The target is a bacterial DUF302 domain-containing protein: MTIAKVEVARFSLTSSKPFDAVVATLRSAIGQPDMIEFFRATRATNNFRDLERVVQSGLGRTGLMLFAEFDLGDILRRETGSETPKIMRFVVGNPLIMKEMVKHVPDAGSYAPVTILIDERPDGVHLSYDQMESYLLPYASAEALAIARDLDAGVTTVMRECAGLKHSDDAARPQE

The starting antibody Fv, numbered sequentially along each chain, is: VH: QITLKESGPTLVKPTQTLTLTCTFSGFPIFFLSIESSWIRQPPGKALEWLASISLIHYKHYNPSLKSRLTVTKDTSKNQVVLTMTNMDPVDTATYYCARFDKVAFDYWGQGTLVTVSS VL: DIQMTQSPSSLSTSVGDRVTITCRASQDISKYLAWYQQKPGKAPKLLIYDATKLQSGVASRFSGSGSGTDFTFTISSLQPEDVATYFCQQDYSYPWTFGQGTKLEIK

This is the structural model for those sequences.
């Protein structure tokens, strides 16, 4: 039995767009298959090319799909009777990318699919994402890290679009 | 308004190395489902797939040309680059870049004619 | 490598006629076949994907059928602007391969 600490780098943005508009942009950018039918279809395939095509059919225009969503704010609002907070956790990913990390670093299976958290605060709508590169850094796999960087670039590009930001040198770029 | 544009030399000498760049506009090439490919067509002949790249680790090459081909991508410039070594007059063709979006090549560049001669 | 064999190699017919082009794969490629149109001096244009599905913005007179090894491309009523070379292409396994093409002309 061992305990290890992992230092995580969190990518964060703040948007002046309304919460519902930020969420609507995310939903437009990612695939939202019926997950019961999606998993049935993957199990029905007899070769990798067919499996690959089923996965691809579930992906949105950005190469990501929604696995689950949680309205974390709902239970808080019901307790207080208030209209706040608005907090949504979106579990997103791409199985064809996940497999490329896991083949080198099995523990990547604990970190994928990834989370985009979107919540409303007094200063605007916040989006946050814990970078896969930071999770995988301790494993020293150059192969897994290269894939993680590609995944992080894709996810953060989607987040900038949701926030109404450009996908170049924006102020929201992570700093050390 | 998605566009692809090939750029590079139109004339090379035998044995030289050809470098072609495909510049994508209207979508980022680092969207995680996009595969970029190079395809050539000799004058009056069939299309021949050369290479594809979707992620840094996902590159595919036509086996008949694999020793001569390198494909890379530069996500900061939204570009894909093909390098083909030891050019020969039989490699004279129009070179296309194309986007494979999950199921087919849905967008193509206009192509660039590369002539290999002394 | 999967060989794609088209027939006929050329076809001359009249405006309004039904046109049929066939493509045969050297092995089972399921439904992973696309059809492209190429006009002289131009890049190919996608018409049909997954053997039967019409690409967005493509006229409904174009259709595809088949699976496995035998595929058919049809123009229900030939129009003057359909003069082109037509290619099939498989995406079942690398290397991706193309048919030799069918040159379509109007009499």
């Amino acid at each position: 039995m061992t305990i290890a600490k992992v230092e995580v780098a969190r990518f964060s943005l703040t948007s002046s767009k309304p919460f519902d508009a930020v969420v609507a942009t995310l939903r437009s950018a990612i695939g939202q298959p019926d997950m019961i039918e999606f998993f049935r279809a993957t199990r029905a395939t007899n070769n990798f090319r067919d499996l690959e095509r089923v996965v691809q059919s579930g992906l949105g225009r950005t190469g990501l799909m929604l696995f689950a969503e949680f309205d974390l704010g709902d239970i808080l609002r019901r307790e207080t009777g208030s209209e706040t907070p608005k907090i949504m956790r979106f579990v997103v990913g791409n199985p064809l990318i996940m497999k490329e990390m896991v083949k080198h670093v099995p523990d990547a299976g604990s970190y994928a699919p990834v989370t985009i958290l979107i919540d409303e605060r007094p200063d605007g709508v916040h989006l946050s994402y814990d970078q896969m590169e930071s999770y995988l850094l301790p494993y020293a796999s150059a192969e897994a890290l290269a894939i993680a960087r590609d995944l992080d670039a894709g996810v953060t590009t989607v987040m900038r679009e949701c926030a109404g930001l450009k996908h170049s040198d924006d102020a929201a770029r992570p700093q050390e | 308004q998605i566009t692809l544009k090939e750029s590079g030399p139109t004339l090379v000498k035998p044995t030289q190395t050809l470098t072609l760049t495909c510049t994508f506009s209207g979508f980022p090439i680092f969207f995680l489902s996009i595969e970029s490919s190079w395809i050539r067509q000799p004058p009056g002949k069939a299309l021949e797939w050369l290479a594809s790249i979707s992620l840094i680790h996902y590159k595919h090459y036509n086996p008949s040309l694999k020793s001569r081909l390198t494909v890379t991508k530069d996500t900061s410039k939204n570009q894909v680059v093909l390098t083909m070594t030891n050019m020969d007059p039989v490699d004279t063709a129009t070179y296309y870049c194309a986007r494979f979006d999950k199921v087919a090549f849905d967008y193509w560049g206009q192509g660039t004619l590369v002539t290999v001669s002394s | 490598d999967i060989q794609m064999t088209q027939s006929p190699s050329s076809l001359s017919t009249s405006v309004g006629d039904r046109v049929t082009i066939t493509c045969r794969a050297s092995q089972d490629i399921s439904k992973y076949l696309a059809w492209y149109q190429q006009k002289p001096g131009k890049a190919p244009k996608l018409l049909i994907y997954d053997a039967t599905k019409l690409q967005s913005g493509v006229a409904s007179r174009f259709s595809g059928s088949g699976s496995g090894t035998d595929f058919t491309f049809t123009i229900s009523s030939l129009q003057p602007e359909d003069v082109a070379t037509y290619f099939c292409q498989q995406d079942y396994s690398y290397p991706w391969t193309f048919g030799q093409g069918t040159k379509l002309e109007i009499k």

All structures and binding changes described here are computed predictions, not laboratory measurements.

The first candidate carries VH F30A in CDR-H1, where the phenylalanine rests against target T157. Introduced into the starting design, it produces a large gain in predicted binding and becomes the current lead. The alanine only grazes target A153, G154 and T157, but VH F31 now reaches target V158, and VH S33 hydrogen-bonds to the backbone of target R61. Removing the ring probably lets the loop settle more comfortably.

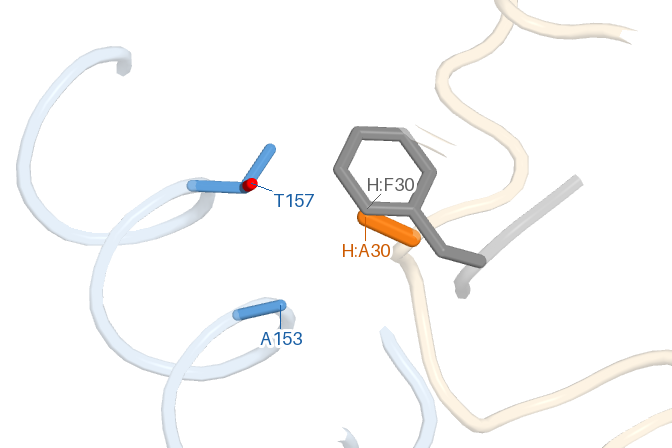
VH F30A, with the old side chain in gray, the new one in orange, and target A153 and T157 in blue. Dashes in these pictures mark polar contacts in a single prediction; the text counts only contacts that most of the models share.

VL D91Q replaces a CDR-L3 aspartate that forms salt bridges with target R49 and R53. If it is introduced, binding is predicted to weaken sharply. Glutamine keeps a backbone hydrogen bond to target R49 but loses both bridges, and several VH contacts shift. The missing charge may contribute, although this candidate alone cannot establish that.

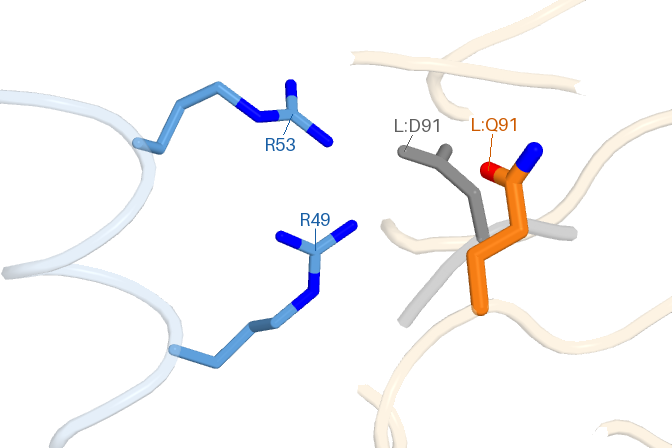
VL D91Q beside target R49 and R53.

VH H57R alters a CDR-H2 histidine lying against target A146 and I147. It would seem to leave predicted affinity where it was. Arginine retains only the contact with target A146 and finds no partner for its charge.

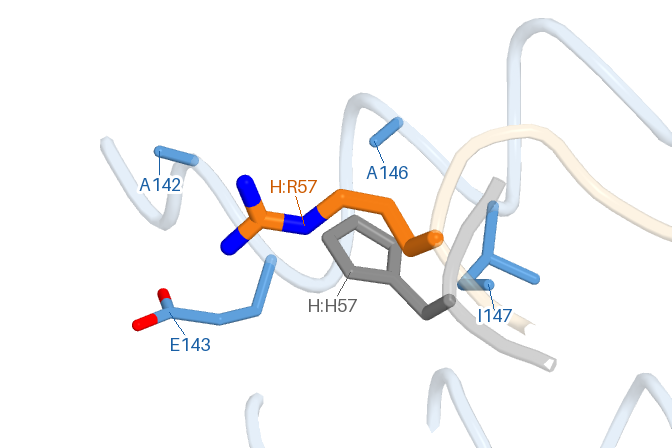
VH H57R with target A142, E143, A146 and I147.

In VH I56V + VL D91L, the isoleucine touches target D150, while the aspartate pairs with target R49 and R53. The combination produces no net change in modelled binding. Both positions keep their backbone hydrogen bonds but lose their side-chain contacts. Unless valine compensates, the salt bridges are dispensable, so their loss alone does not explain why glutamine fares so poorly.

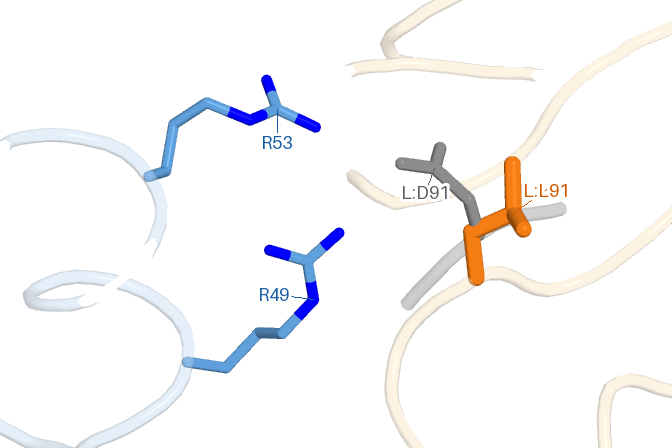
VL D91L beside target R49 and R53.

VH F31M + VH Y58F changes a phenylalanine that covers target T62, T157 and V158, and a tyrosine that hydrogen-bonds to target K99 and touches E100. If both are introduced, binding is expected to weaken greatly. Methionine holds only target T62, while the new phenylalanine loses the hydrogen bond and lies against target E100 and I147. Reduced packing at VH 31 is a plausible cause, but the two effects are not separated.

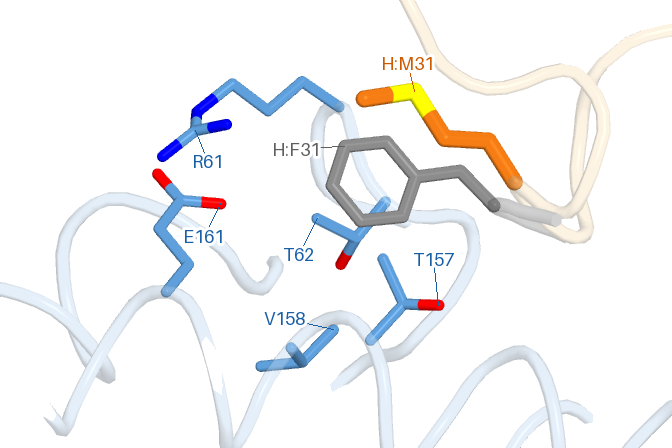
VH F31M among target R61, T62, T157, V158 and E161.

VH I56L + VH K102V alters the isoleucine beside target D150 and a CDR-H3 lysine that contacts target R53 and Q56 and hydrogen-bonds to the backbone of L59 and G60. The pair would seem to leave predicted affinity far lower. The complex cannot be modelled reliably, so its contacts are unknown. Valine lacks the reach and amino group of lysine, but either replacement could be responsible.

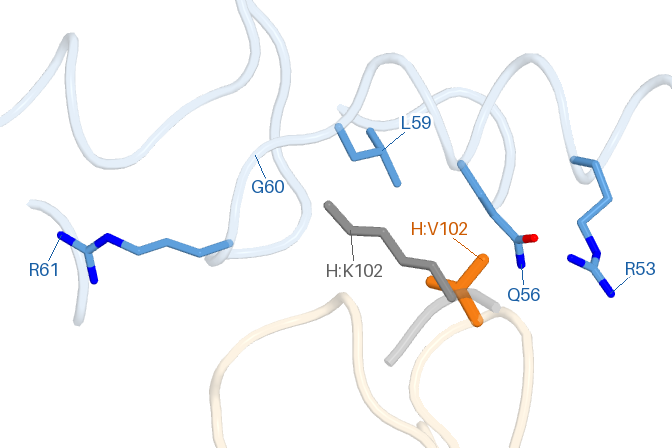
VH K102V with target R53, Q56, L59, G60 and R61.

VL Y32K replaces a CDR-L1 tyrosine that lies against target R49 and R53 and hydrogen-bonds to target D50. Introduced into the current lead, it produces a large loss in computed binding. No dependable binding geometry emerges, though a positive charge between two arginines would probably be repelled.

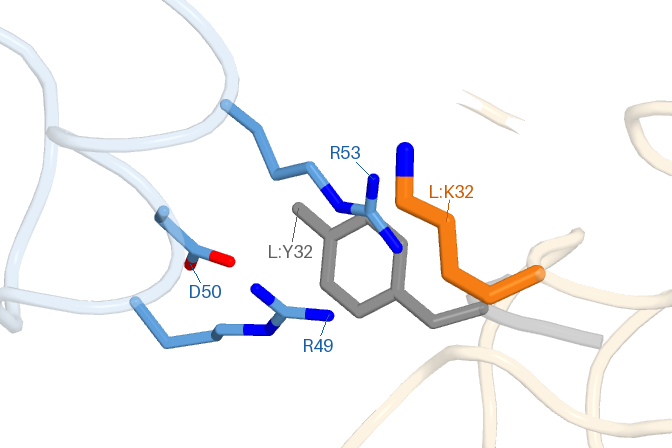
VL Y32K near target R49, D50 and R53.

VH F31V removes the ring that spans target T62, T157 and V158. If this replacement is made, binding is predicted to fall steeply. The binder's placement becomes too uncertain to assign contacts. With only one residue changed, the result suggests that a short, branched side chain cannot stand in for the aromatic ring.

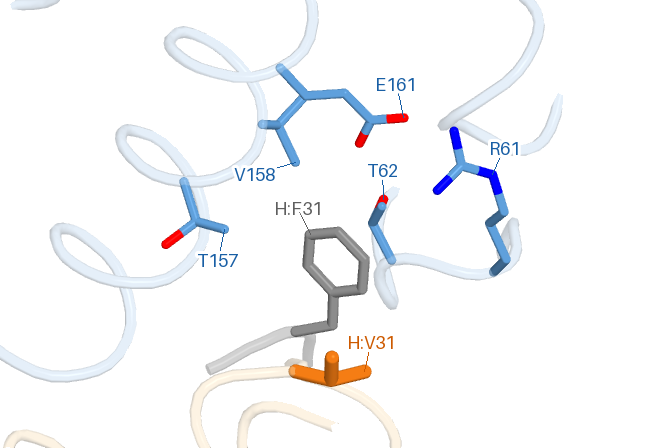
VH F31V among target R61, T62, T157, V158 and E161.

VH L55A shortens a CDR-H2 leucine that contacts target I97 and D150. It would seem to leave predicted affinity higher, and this candidate becomes the current lead. Alanine scarcely meets target D150, but VH I56 gains packing against target I97 and E100, and VH H57 hydrogen-bonds to target D150. A few other contacts disappear, including those gained with VH F30A. The smaller residue may give its neighbors room to fit.

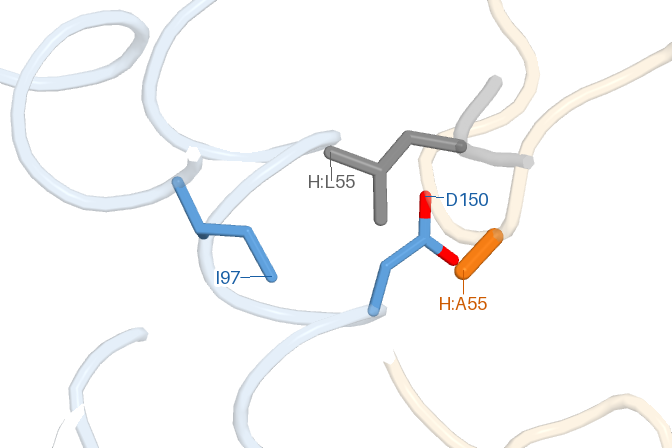
VH L55A beside target I97 and D150.

VH F31Y + VH Y58R changes the phenylalanine on target T62 and T157 and the tyrosine now hydrogen-bonded to target E100. Together they produce a gain in predicted binding, and both join the current lead. VH Y31 keeps the ring's packing and adds hydrogen bonds to target R61 and E161, whereas VH R58 gives up target E100 and sits near the like-charged K99. The new hydroxyl is the likelier source of the gain, though neither replacement is tested alone.

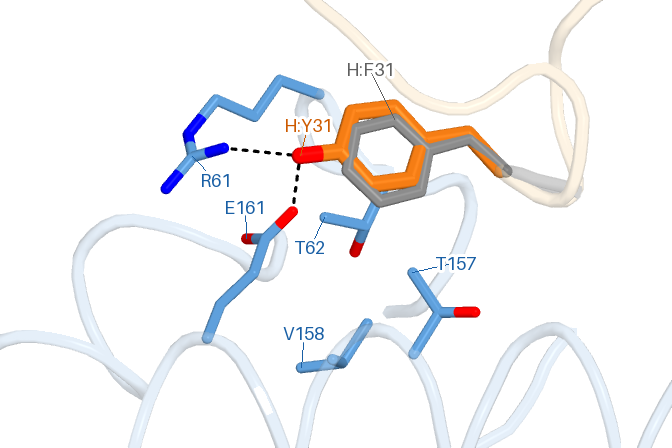
VH F31Y among target R61, T62, T157, V158 and E161.

VH I56Y replaces an isoleucine now nestled among target I97, E100, I147 and D150. If it is introduced, binding is expected to weaken. Tyrosine gains target L96 but loses I147 and D150, suggesting that the ring fits this site less well than a compact aliphatic side chain.

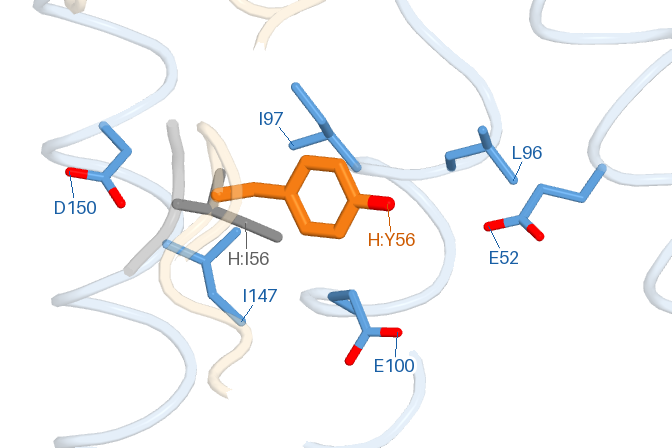
VH I56Y with target L96, I97, E100, I147 and D150.

VH H57S exchanges the histidine that hydrogen-bonds to target D150. Predicted affinity would seem to stay where it was. Serine makes the same bond, and VH K73 gains a salt bridge to that aspartate, so the histidine ring appears unnecessary.

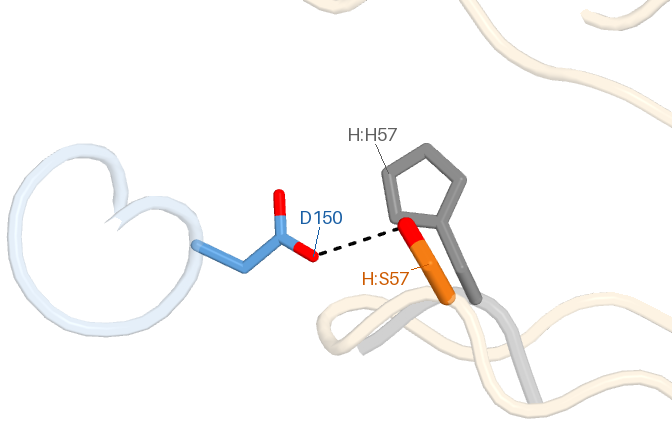
VH H57S beside target D150.

VH R58K alters the arginine near target K99. Introduced into the current lead, it produces no net change in computed binding. Lysine forms a salt bridge with target E100 but remains close to K99, where repulsion may limit any benefit.

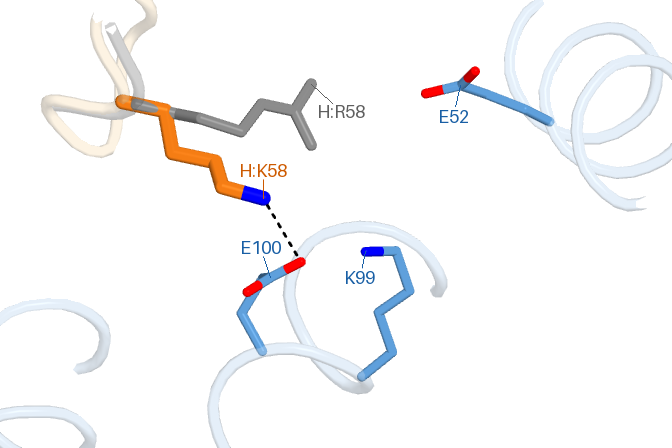
VH R58K with target E52, K99 and E100.

VL Y32L replaces the tyrosine that contacts target R49, D50 and R53. If it is introduced, binding is predicted to stay about the same. Leucine loses the hydrogen bond to target D50 but still lies against both arginines. Set beside the lysine result, this suggests that uncharged packing matters more than the hydroxyl.

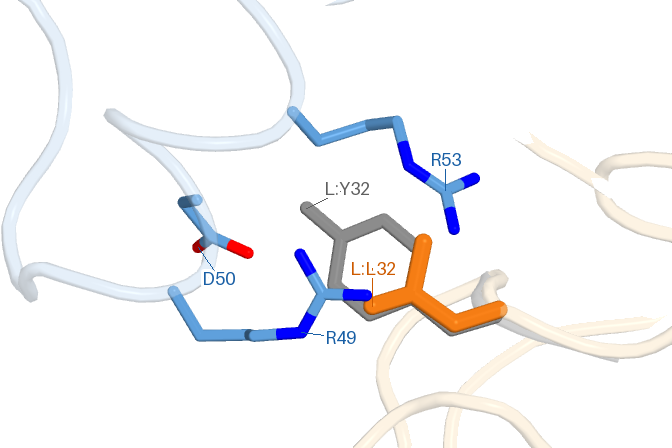
VL Y32L near target R49, D50 and R53.

VH A30L enlarges the alanine that skims target A153, G154 and T157. It would seem to leave modelled affinity unchanged. Leucine rests on target T157, as phenylalanine did, so the earlier penalty may reflect the bulk and rigidity of the ring rather than a need for alanine.

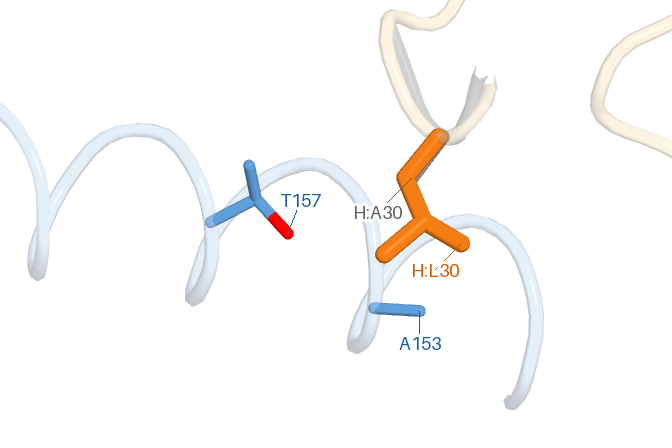
VH A30L beside target A153 and T157.

VH K102R + VL D50R changes the lysine contacting target R53, Q56 and L59, and a CDR-L2 aspartate salt-bridged to target R53. The pair produces a loss in predicted binding. VH R102 hydrogen-bonds to the backbone of target L59 and G60, but VL R50 confronts target R53 with a like charge, and VH V103 loses contact with that residue. Charge reversal is a likely cause, although it is not isolated.

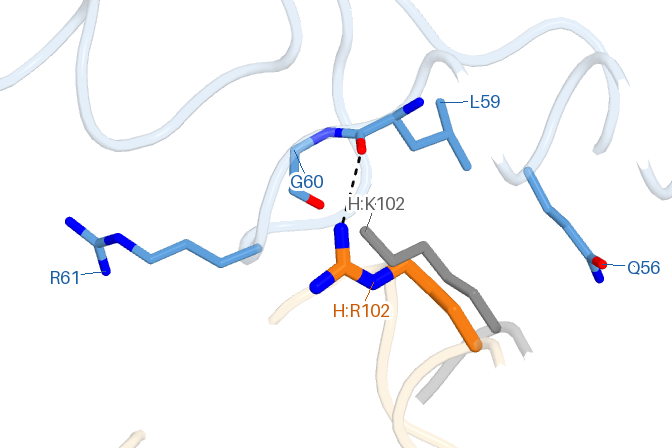
VH K102R with target Q56, L59, G60 and R61.

VH I56F replaces the isoleucine among target I97, E100, I147 and D150. If it is introduced, binding is expected to weaken. Phenylalanine keeps most of these contacts but, like tyrosine, loses target I147, again suggesting a poor fit for an aromatic ring.

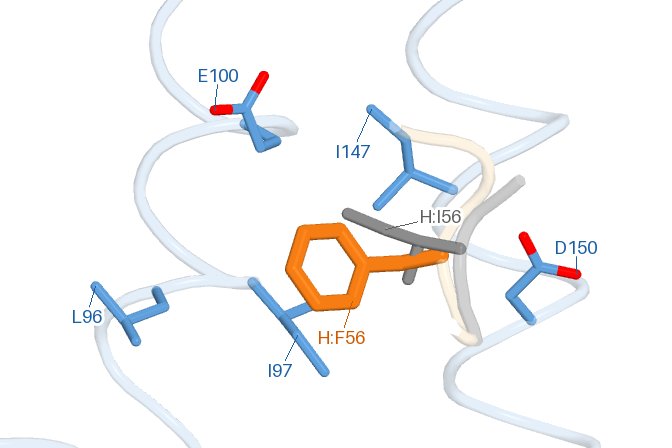
VH I56F with target L96, I97, E100, I147 and D150.

The best candidate overall, predicted to bind far better than the start, carries VH F30A + VH F31Y + VH L55A + VH Y58R: VH: QITLKESGPTLVKPTQTLTLTCTFSGFPIAYLSIESSWIRQPPGKALEWLASISAIHRKHYNPSLKSRLTVTKDTSKNQVVLTMTNMDPVDTATYYCARFDKVAFDYWGQGTLVTVSS VL: DIQMTQSPSSLSTSVGDRVTITCRASQDISKYLAWYQQKPGKAPKLLIYDATKLQSGVASRFSGSGSGTDFTFTISSLQPEDVATYFCQQDYSYPWTFGQGTKLEIK

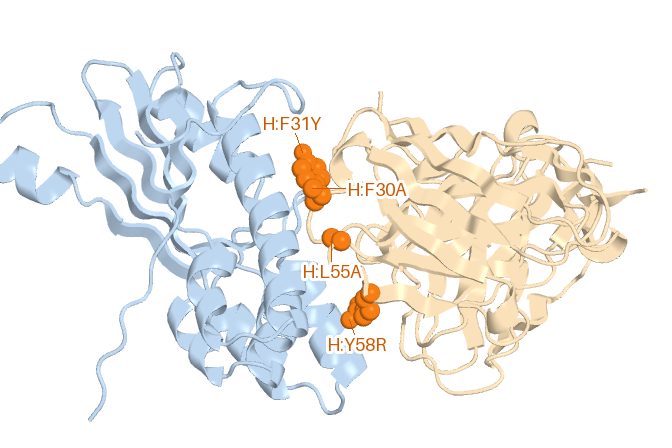
The final complex, with the target in pale blue, the binder in pale orange, and side chains that differ from the start as orange spheres.

Against this target, the predictions favor an aromatic residue at VH 31, with tyrosine able to lie on target T62 and T157 while bonding to R61 and E161. Next to it, VH L32, which is never varied, pairs with the backbone of target T62 and fills a hydrophobic patch around L64, I97 and L151. They also favor alanine or leucine over phenylalanine at VH 30, a small residue at VH 55, and a compact aliphatic residue rather than a ring at VH 56. VH 57 tolerates several polar side chains, and VH 58 accepts arginine or lysine.

Around target R49 and R53, the predictions favor an uncharged packing residue at VL 32 and the retention of VH K102 and VL D50, although these two are changed only alongside other replacements. VL 91 suits aspartate and may tolerate leucine, but not glutamine. New positive charges facing the two target arginines are disfavored.